# Designing a minibinder against the glutamate mutase S-chain

A tryptophan, with its broad indole ring, is the most distinctive residue of the site studied here on the glutamate mutase S-chain of *Streptomyces venezuelae*. An 89-residue minibinder was mutated against this target, and each design was compared with the current lead, the best design up to that point. All structures and effects on binding were computed, and none was measured.

Target sequence: MTPSARPQPLRSPEPSRRVLLTTGSSDAHTWNLVHLQLFLEEHGHSVLNLGPCVPEQLLVDTARMTSPDLVVLSSVNGHGHQDGLRAARALRADRKTRTVPMVIGGLLGISPEGAETRTAELLDAGYDEVYADGTPPTALLRRLAGLGGACTGRAAA

Starting binder: EPAYLFMMDAIAEKFPDELRRFFQSEAFRRLLRKHGIPLEYSDDDDPEEVLRRLMEKASDDALVEIFLNFFSEYRPAYRFFRKRFGFSI

Backbone model:
């Protein structure tokens, strides 16, 4: 007699997403990315963490190769505005990565003055969301869940 | 970075057996070789002391990769850290 101990199906969360985590090219601080990676993985997402000081071409090449559902730039060093502009311009210039959803958060500048201008410039550069400093990472979960409504045809690897 | 030093103290207090098992693992020894970390220790050493020596000798990049591997294997340690130390995007 076979025991009827089949595990209950895991309740399927919303679709598992592929997330590409990066810092700015000038940011050597990586502990927050480890934190974000482990948080997102615990919620069922696949994460590729590029680590610190990511050159724009490495970011673009990786996004081309892996076709992430979302690119997340997290800044700890206060240069997120300038690093974020460079990253967005590079991704938007490449035909294969031009439409990849991207968000940015963390310490985008070292002064609270100019925050609205920095946000507007980042949105103009192609970020789909600019998170204020201190935004909890649950906002990423909501963003990832929302991608279903804007899904385009994907290239399967 | 001061936040990760506080994290390391808390991990050594709450998960010493997990840390000891990790320091005995081939994955950890491979990371030491990869980063060229001249860490001398034995399996019988206090894991808090081994951790202190590691933090003195390893670069920040090495520590990040090492603890990503530790937390990936010992998820209760990561969940304890996350619950105790909030973080943001």
């Amino acid at each position: 007699m076979t025991p009827s101990a089949r595990p209950q199906p895991l309740r399927s969360p919303e679709p598992s997403r592929r997330v590409l985590l990066t810092t700015g090219s000038s940011d050597a601080h990586t502990w927050n990315l480890v934190h974000l990676q482990l948080f997102l993985e615990e919620h069922g997402h696949s994460v590729l963490n590029l680590g610190p000081c990511v050159p724009e071409q490495l970011l673009v090449d990786t996004a081309r190769m892996t076709s992430p559902d979302l690119v997340v730039l997290s800044s700890v060093n206060g240069h997120g505005h300038q690093d974020g502009l460079r990253a967005a311009r590079a991704l938007r210039a490449d035909r294969k990565t031009r439409t990849v959803p991207m968000v940015i958060g963390g310490l985008l500048g070292i002064s609270p003055e100019g925050a609205e201008t920095r946000t507007a410039e980042l949105l103009d550069a192609g970020y789909d969301e600019v998170y204020a400093d201190g935004t909890p990472p649950t906002a990423l979960l909501r963003r990832l869940a929302g991608l279903g409504g804007a899904c385009t045809g994907r290239a399967a690897a | 970075e001061p936040a990760y030093l506080f994290m390391m103290d808390a991990i050594a207090e709450k998960f010493p057996d997990e840390l000891r098992r990790f320091f005995q693992s081939e994955a950890f020894r491979r990371l030491l070789r990869k980063h060229g970390i001249p860490l001398e220790y034995s399996d019988d050493d206090d894991p808090e002391e081994v951790l202190r020596r590691l933090m003195e000798k390893a670069s920040d990049d090495a520590l990040v990769e090492i603890f990503l591997n530790f937390f990936s294997e010992y998820r209760p340690a990561y969940r304890f850290f996350r619950k105790r130390f909030g973080f943001s995007i």

## The first and fifth helices

The starting binder had no reliable predicted pose, so no contacts could be assigned to the residues replaced by Y4D and M7I in its first helix. The predicted effect of this pair was to improve binding, and the design became the current lead. D4 hydrogen-bonded to the target's T30 and to the backbone of T30 and W31, while I7 lay against the tryptophan, W31. A polar anchor beside a hydrophobic contact may have settled the helix, although neither mutation was tested alone.

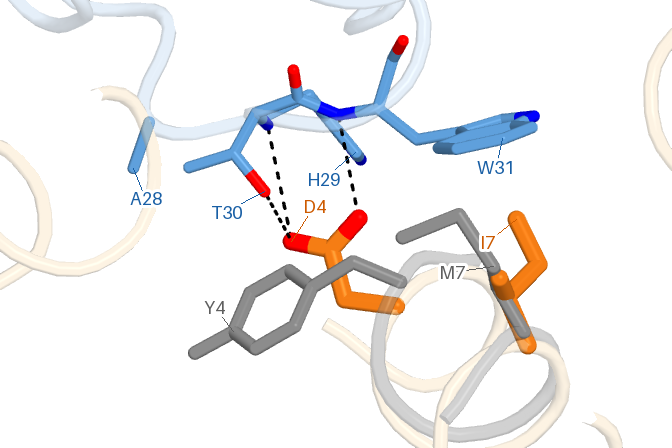
Y4D and M7I near target A28, H29, T30 and W31, with the old binder laid onto the new pose, old side chains in gray, new ones in orange and target residues in blue. Throughout, dashed lines are the polar contacts of just the one model drawn; the text counts only contacts that most of the models share.

V64I and L68V came next, in the fifth helix, where V64 had touched the target's T30 and L68 had rested on V34, Q37 and L38. By the model's reckoning, this variant was a stronger binder than the current lead, and it took over. I64 extended its reach to L33, V34 and G51, whereas V68 kept V34 and Q37. Moving bulk from one turn to the next possibly fitted the two helices together better, though contacts also shifted near the binder's C-terminus.

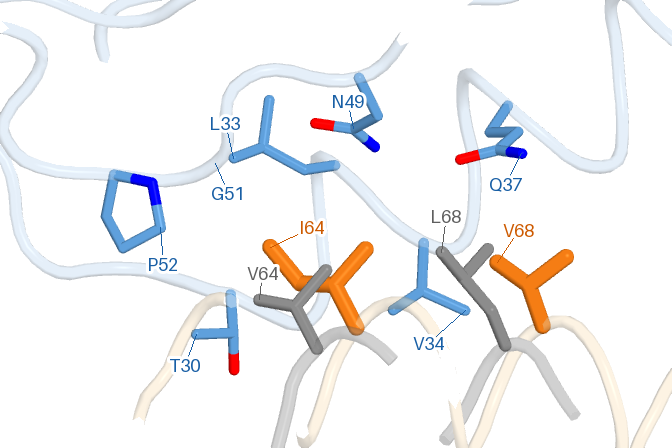
V64I and L68V beside target T30, L33, V34, Q37, N49, G51 and P52.

D61N altered a residue of the same helix that only grazed the target's L50, G51 and P52. The resulting binder was expected to hold the target more avidly than the current lead, and the mutation was kept. N61 made the same marginal contacts, which therefore did not explain the gain. A neutral amide may be easier than a carboxylate to place beside an uncharged loop.

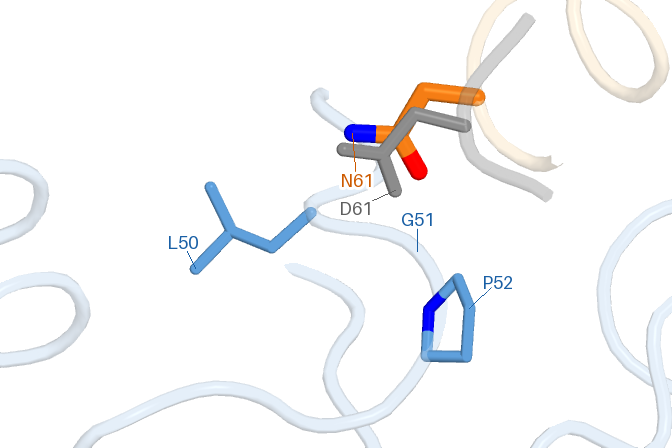
D61N next to target L50, G51 and P52.

## The C-terminal tail and the helical face

The following design combined D4H with I89Y. D4 by now lay against the target's W31, while the terminal I89 sat among G105, Y131, T135, P136, P137 and L140, its backbone hydrogen-bonded to S74. The modelled interaction gained strength over the current lead, and both mutations were carried forward. H4 stayed on W31. Y89 kept most of the pocket contacts, reached L36, and added hydrogen bonds from its own backbone to N32 and to the target backbone at P136 and L140. Either these bonds or the pairing of histidine with the indole could have contributed.

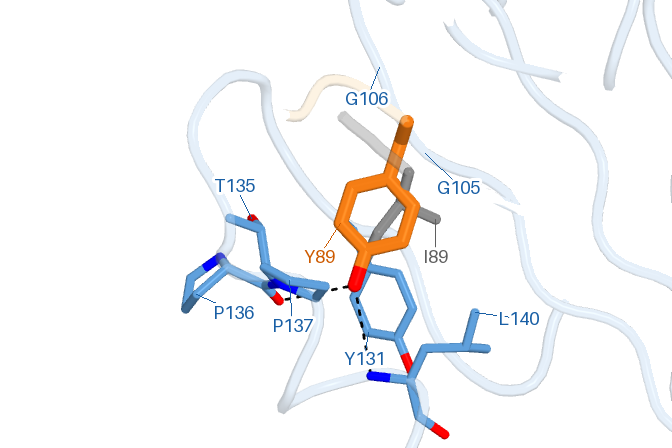
I89Y among target G105, G106, Y131, T135, P136, P137 and L140.

N61Q and Y89I were then tried together. In the current lead, N61 had come to hydrogen-bond with the backbone of the target's L50, and Y89 occupied the pocket just described. The computed effect was to reduce binding, so the design was dropped. Q61 merely brushed the loop, perhaps being too long to form the same bond. I89 still filled the pocket but lacked the tyrosine's bonds to P136 and L140. The loss could not be assigned to either mutation alone.

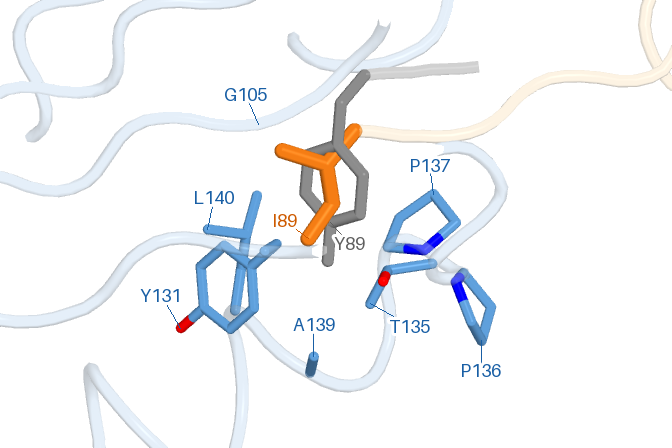
Y89I among target G105, Y131, T135, P136, P137, A139 and L140.

I64A and F67R replaced two hydrophobic residues of the fifth helix, I64 lying on the target's T30, L33 and V34, and F67 on W31. The model judged this variant a far weaker binder than the current lead. A64 retained only a faint contact with P52, and R67 touched T30 instead of W31. The pair probably left a gap over the nonpolar surface while bringing a charge close to it.

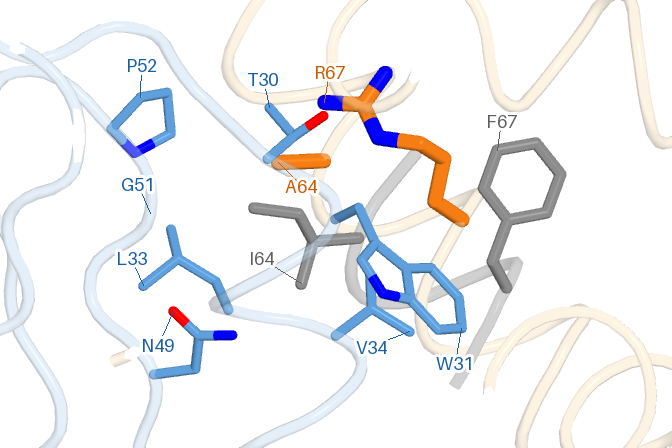
I64A and F67R with target T30, W31, L33, V34, N49, G51 and P52.

S88G removed a side chain in the tail that had only skimmed the target's N32, L36, V76 and D133. This binder was predicted to attach about as avidly as the current lead, which was retained. G88 remained loosely near N32 and L36, suggesting that the serine side chain contributed little.

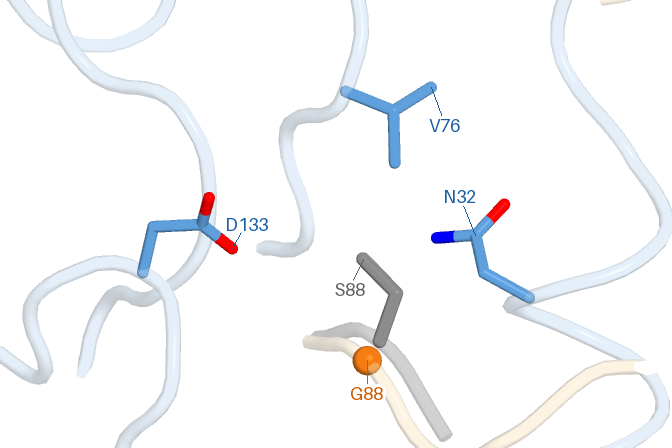
S88G near target N32, V76 and D133.

I7W and F81S both affected residues bordering the target's W31. I7 touched it from the first helix, and F81, in the sixth, contacted it along with V34 and H35. The predicted interaction lost a great deal of strength against the current lead, and no dependable pose remained. The larger ring at position 7 may have crowded W31, or serine at 81 may have removed essential hydrophobic cover.

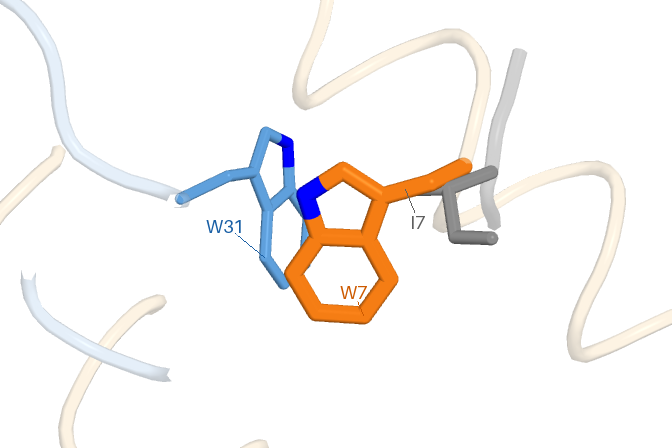
I7W beside target W31, with the variant laid onto the earlier design's pose.

Y89S was tested alone, at the residue that filled the pocket between the target's G105, Y131 and L140. Its computed effect was to reduce binding sharply relative to the current lead. S89 made no lasting contact, and the neighbouring binder residues G86 and F87 lost contacts with H35, L36 and P137. A substantial side chain thus appeared necessary to anchor the tail, and a small hydroxyl-bearing one was no substitute.

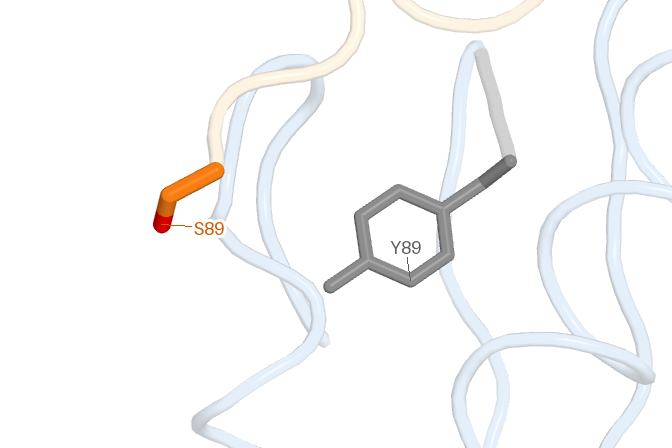
Y89S, with the old binder laid onto the new pose and no target residue close enough to be drawn.

E1Y and V68I changed the binder's first residue, which touched the target's H29, and the valine that now rested on V34, Q37 and L38. In the model, the variant was a weaker binder than the current lead. Y1 contacted A28 instead, while I68 kept the valine's partners. The contacts offered no clear explanation, although a poorer fit of extra bulk at 68 would agree with the earlier design containing L68V.

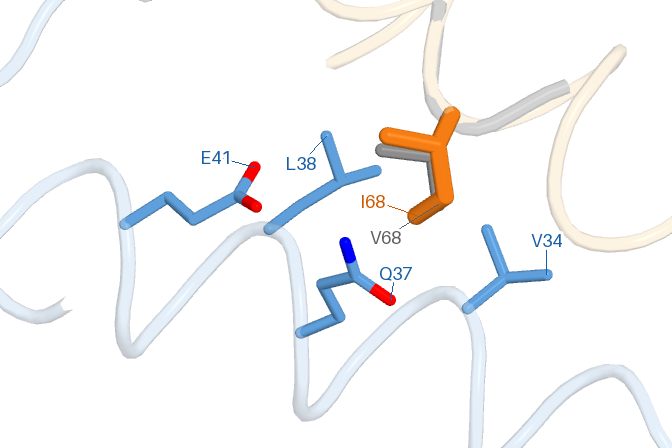
V68I against target V34, Q37, L38 and E41.

F71Y and Y89F added a hydroxyl to the ring lying on the target's V34 and L38 and removed one from the ring in the terminal pocket. This binder was expected to engage the target much less avidly than the current lead. Y71 kept the same partners, possibly at the cost of placing a polar group in nonpolar surroundings. F89 shifted toward V72 and I104 and lost the hydrogen bonds to N32, P136 and L140. Either change could have been responsible.

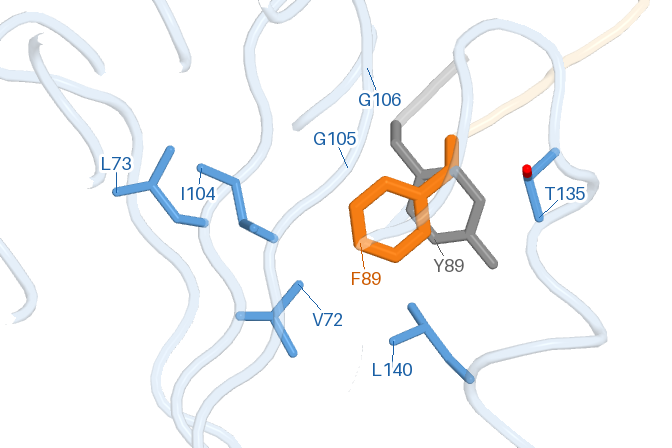
Y89F among target V72, L73, I104, G105, G106, T135 and L140.

V68W and F85I followed, replacing the valine on the target's V34, Q37 and L38 and a sixth-helix phenylalanine at the fringe of W31. The modelled interaction lost much strength against the current lead. W68 hydrogen-bonded to E41 but left V34, and I85 settled on W31 and H35. Elsewhere, the binder's I7 lost W31 and its Y78 lost a hydrogen bond to E42. The bulky indole may have displaced the helices, so that the new contacts came at the expense of existing ones.

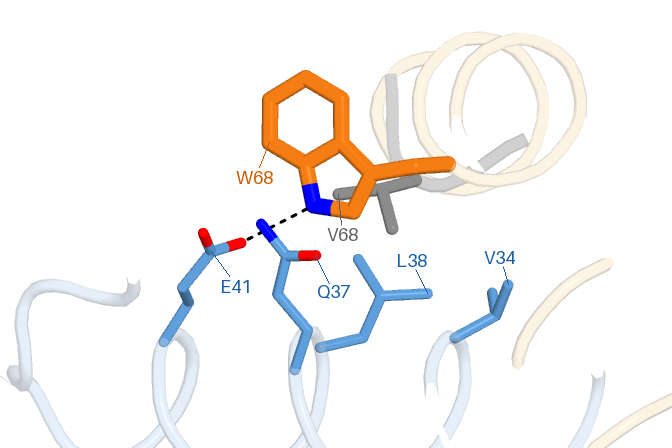
V68W with target V34, Q37, L38 and E41.

E1Q and F87H altered the glutamate beside the target's H29 and the tail phenylalanine spanning H35, L36 and P137. The predicted effect was to reduce binding relative to the current lead. Q1 had no persistent partner, H87 only grazed G134 and T135, and the binder's G86 and Y89 lost hydrogen bonds to H35 and L140. The more polar ring probably held the tail less well, though E1Q may have shared in the loss.

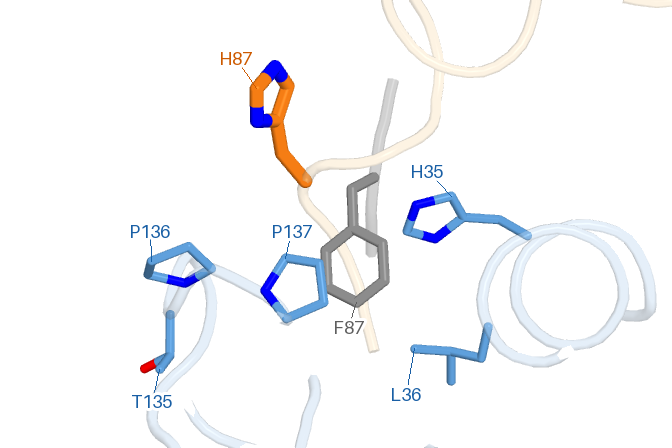
F87H near target H35, L36, T135, P136 and P137.

## The N-terminal edge and the sixth helix

E1D and A3E placed acidic residues where E1 had touched the target's H29 and A3 had scarcely reached W31. By the model's estimate, the variant was about as good a binder as the current lead, and it was not adopted. D1 made no stable contact and E3 stayed peripheral. The contact with H29 therefore seemed dispensable, pointing tentatively to the partner mutations in the earlier designs that changed E1.

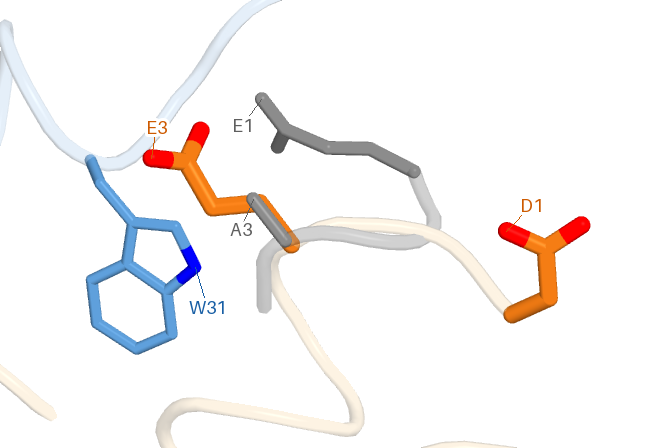
E1D and A3E near target W31, with the old binder laid onto the new pose.

R82E was paired with Y89I. R82, in the sixth helix, had lain against the target's H35 and formed a salt bridge with E42, while Y89 held the terminal pocket. This binder was predicted to grip the target more avidly than the current lead, and both mutations were kept. E82 hydrogen-bonded to H35, and the binder's R79 took up a salt bridge with E42. I89 filled the pocket, with backbone hydrogen bonds to N32, S74 and T135, and F87 moved onto W31 and N32.

The new polar arrangement plausibly gave both H35 and E42 a suitable partner. Since Y89I had also appeared in a design predicted to be weaker, the accompanying mutation seemed to matter, and tyrosine was evidently not required at 89.

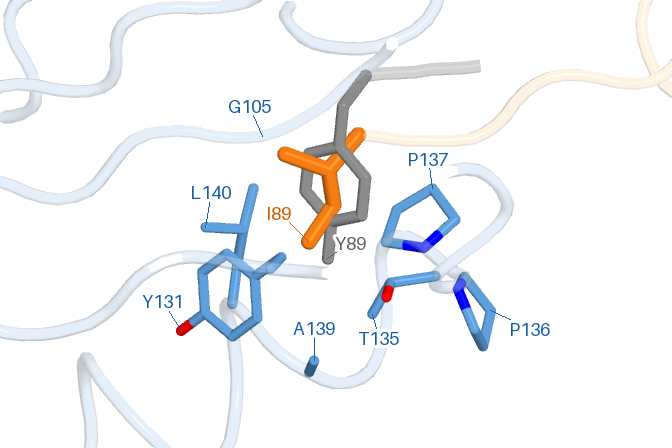
Y89I in the pocket of target G105, Y131, T135, P136, P137, A139 and L140.

H4D and M55F replaced a histidine that both touched and hydrogen-bonded to the target's W31, and a fourth-helix methionine with no regular target contact. The computed interaction lost strength against the current lead. D4 preserved both kinds of contact and F55 also reached W31, but the binder's E82 lost its hold on H35. Another ring at the tryptophan may have disturbed the pose, or aspartate may have suited the indole less well than histidine.

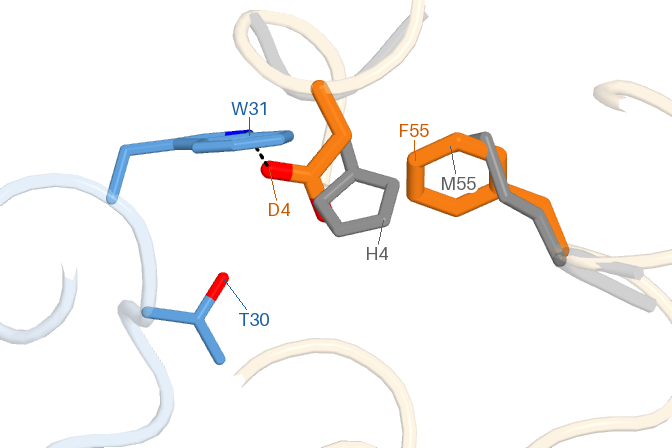
H4D and M55F beside target T30 and W31.

Y78F and K83E changed a sixth-helix tyrosine resting on the target's L38 and a lysine with no settled partner. They did essentially nothing to predicted binding, and the current lead stood. F78 contacted H35 as well as L38, while E83 stayed out of the interface. Neither the hydroxyl nor the positive charge appeared important in this background.

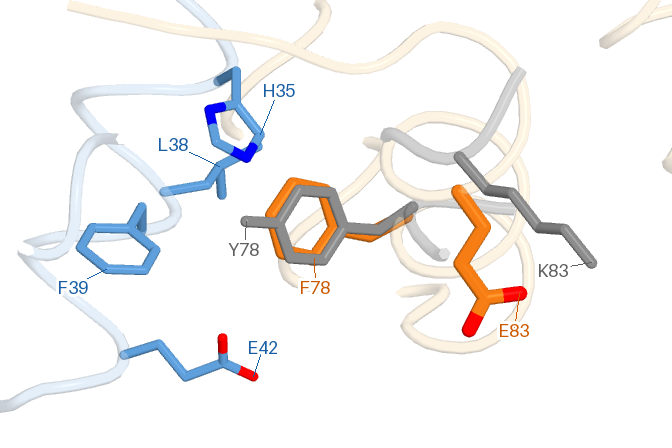
Y78F and K83E with target H35, L38, F39 and E42.

## What the target asks of a binder

The best design overall was the one produced by R82E and Y89I. It differed from the start by Y4H, M7I, D61N, V64I, L68V and R82E, with position 89 returned to isoleucine. Its predicted binding was far better than that of the starting binder, and its interface was modelled with confidence.

Final binder: EPAHLFIMDAIAEKFPDELRRFFQSEAFRRLLRKHGIPLEYSDDDDPEEVLRRLMEKASDNALIEIFVNFFSEYRPAYRFFEKRFGFSI

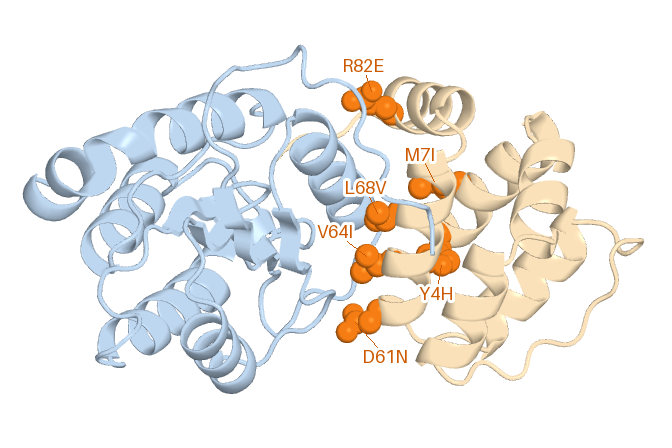
The whole final complex, with the target in pale blue, the binder in pale orange and the side chains that differ from the start as orange spheres.

The predictions favored enclosing the target's W31 with the binder's H4 and the hydrophobic I7, M8, F67, F81 and F87. Along the adjoining surface of L33, V34 and L38, they favored nonpolar side chains of matched size: isoleucine at 64, valine at 68 and phenylalanine at 71. Polar residues suited the margins, with neutral asparagine at 61 near L50, glutamate at 82 facing H35, and arginines at 75 and 79 pairing with E42. The tail needed a sizeable, largely hydrophobic residue at 89, either isoleucine or tyrosine, to fill the pocket by G105, Y131 and L140 while its backbone formed hydrogen bonds.

The clearest thing to avoid was a small polar residue at 89. Paired mutations also argued, less directly, against shrinking 64, enlarging 7 or 68, and adding polarity at 67, 71, 81 or 87. The changes tried at 3, 78, 83 and 88, like aspartate at 1, left predicted binding about the same.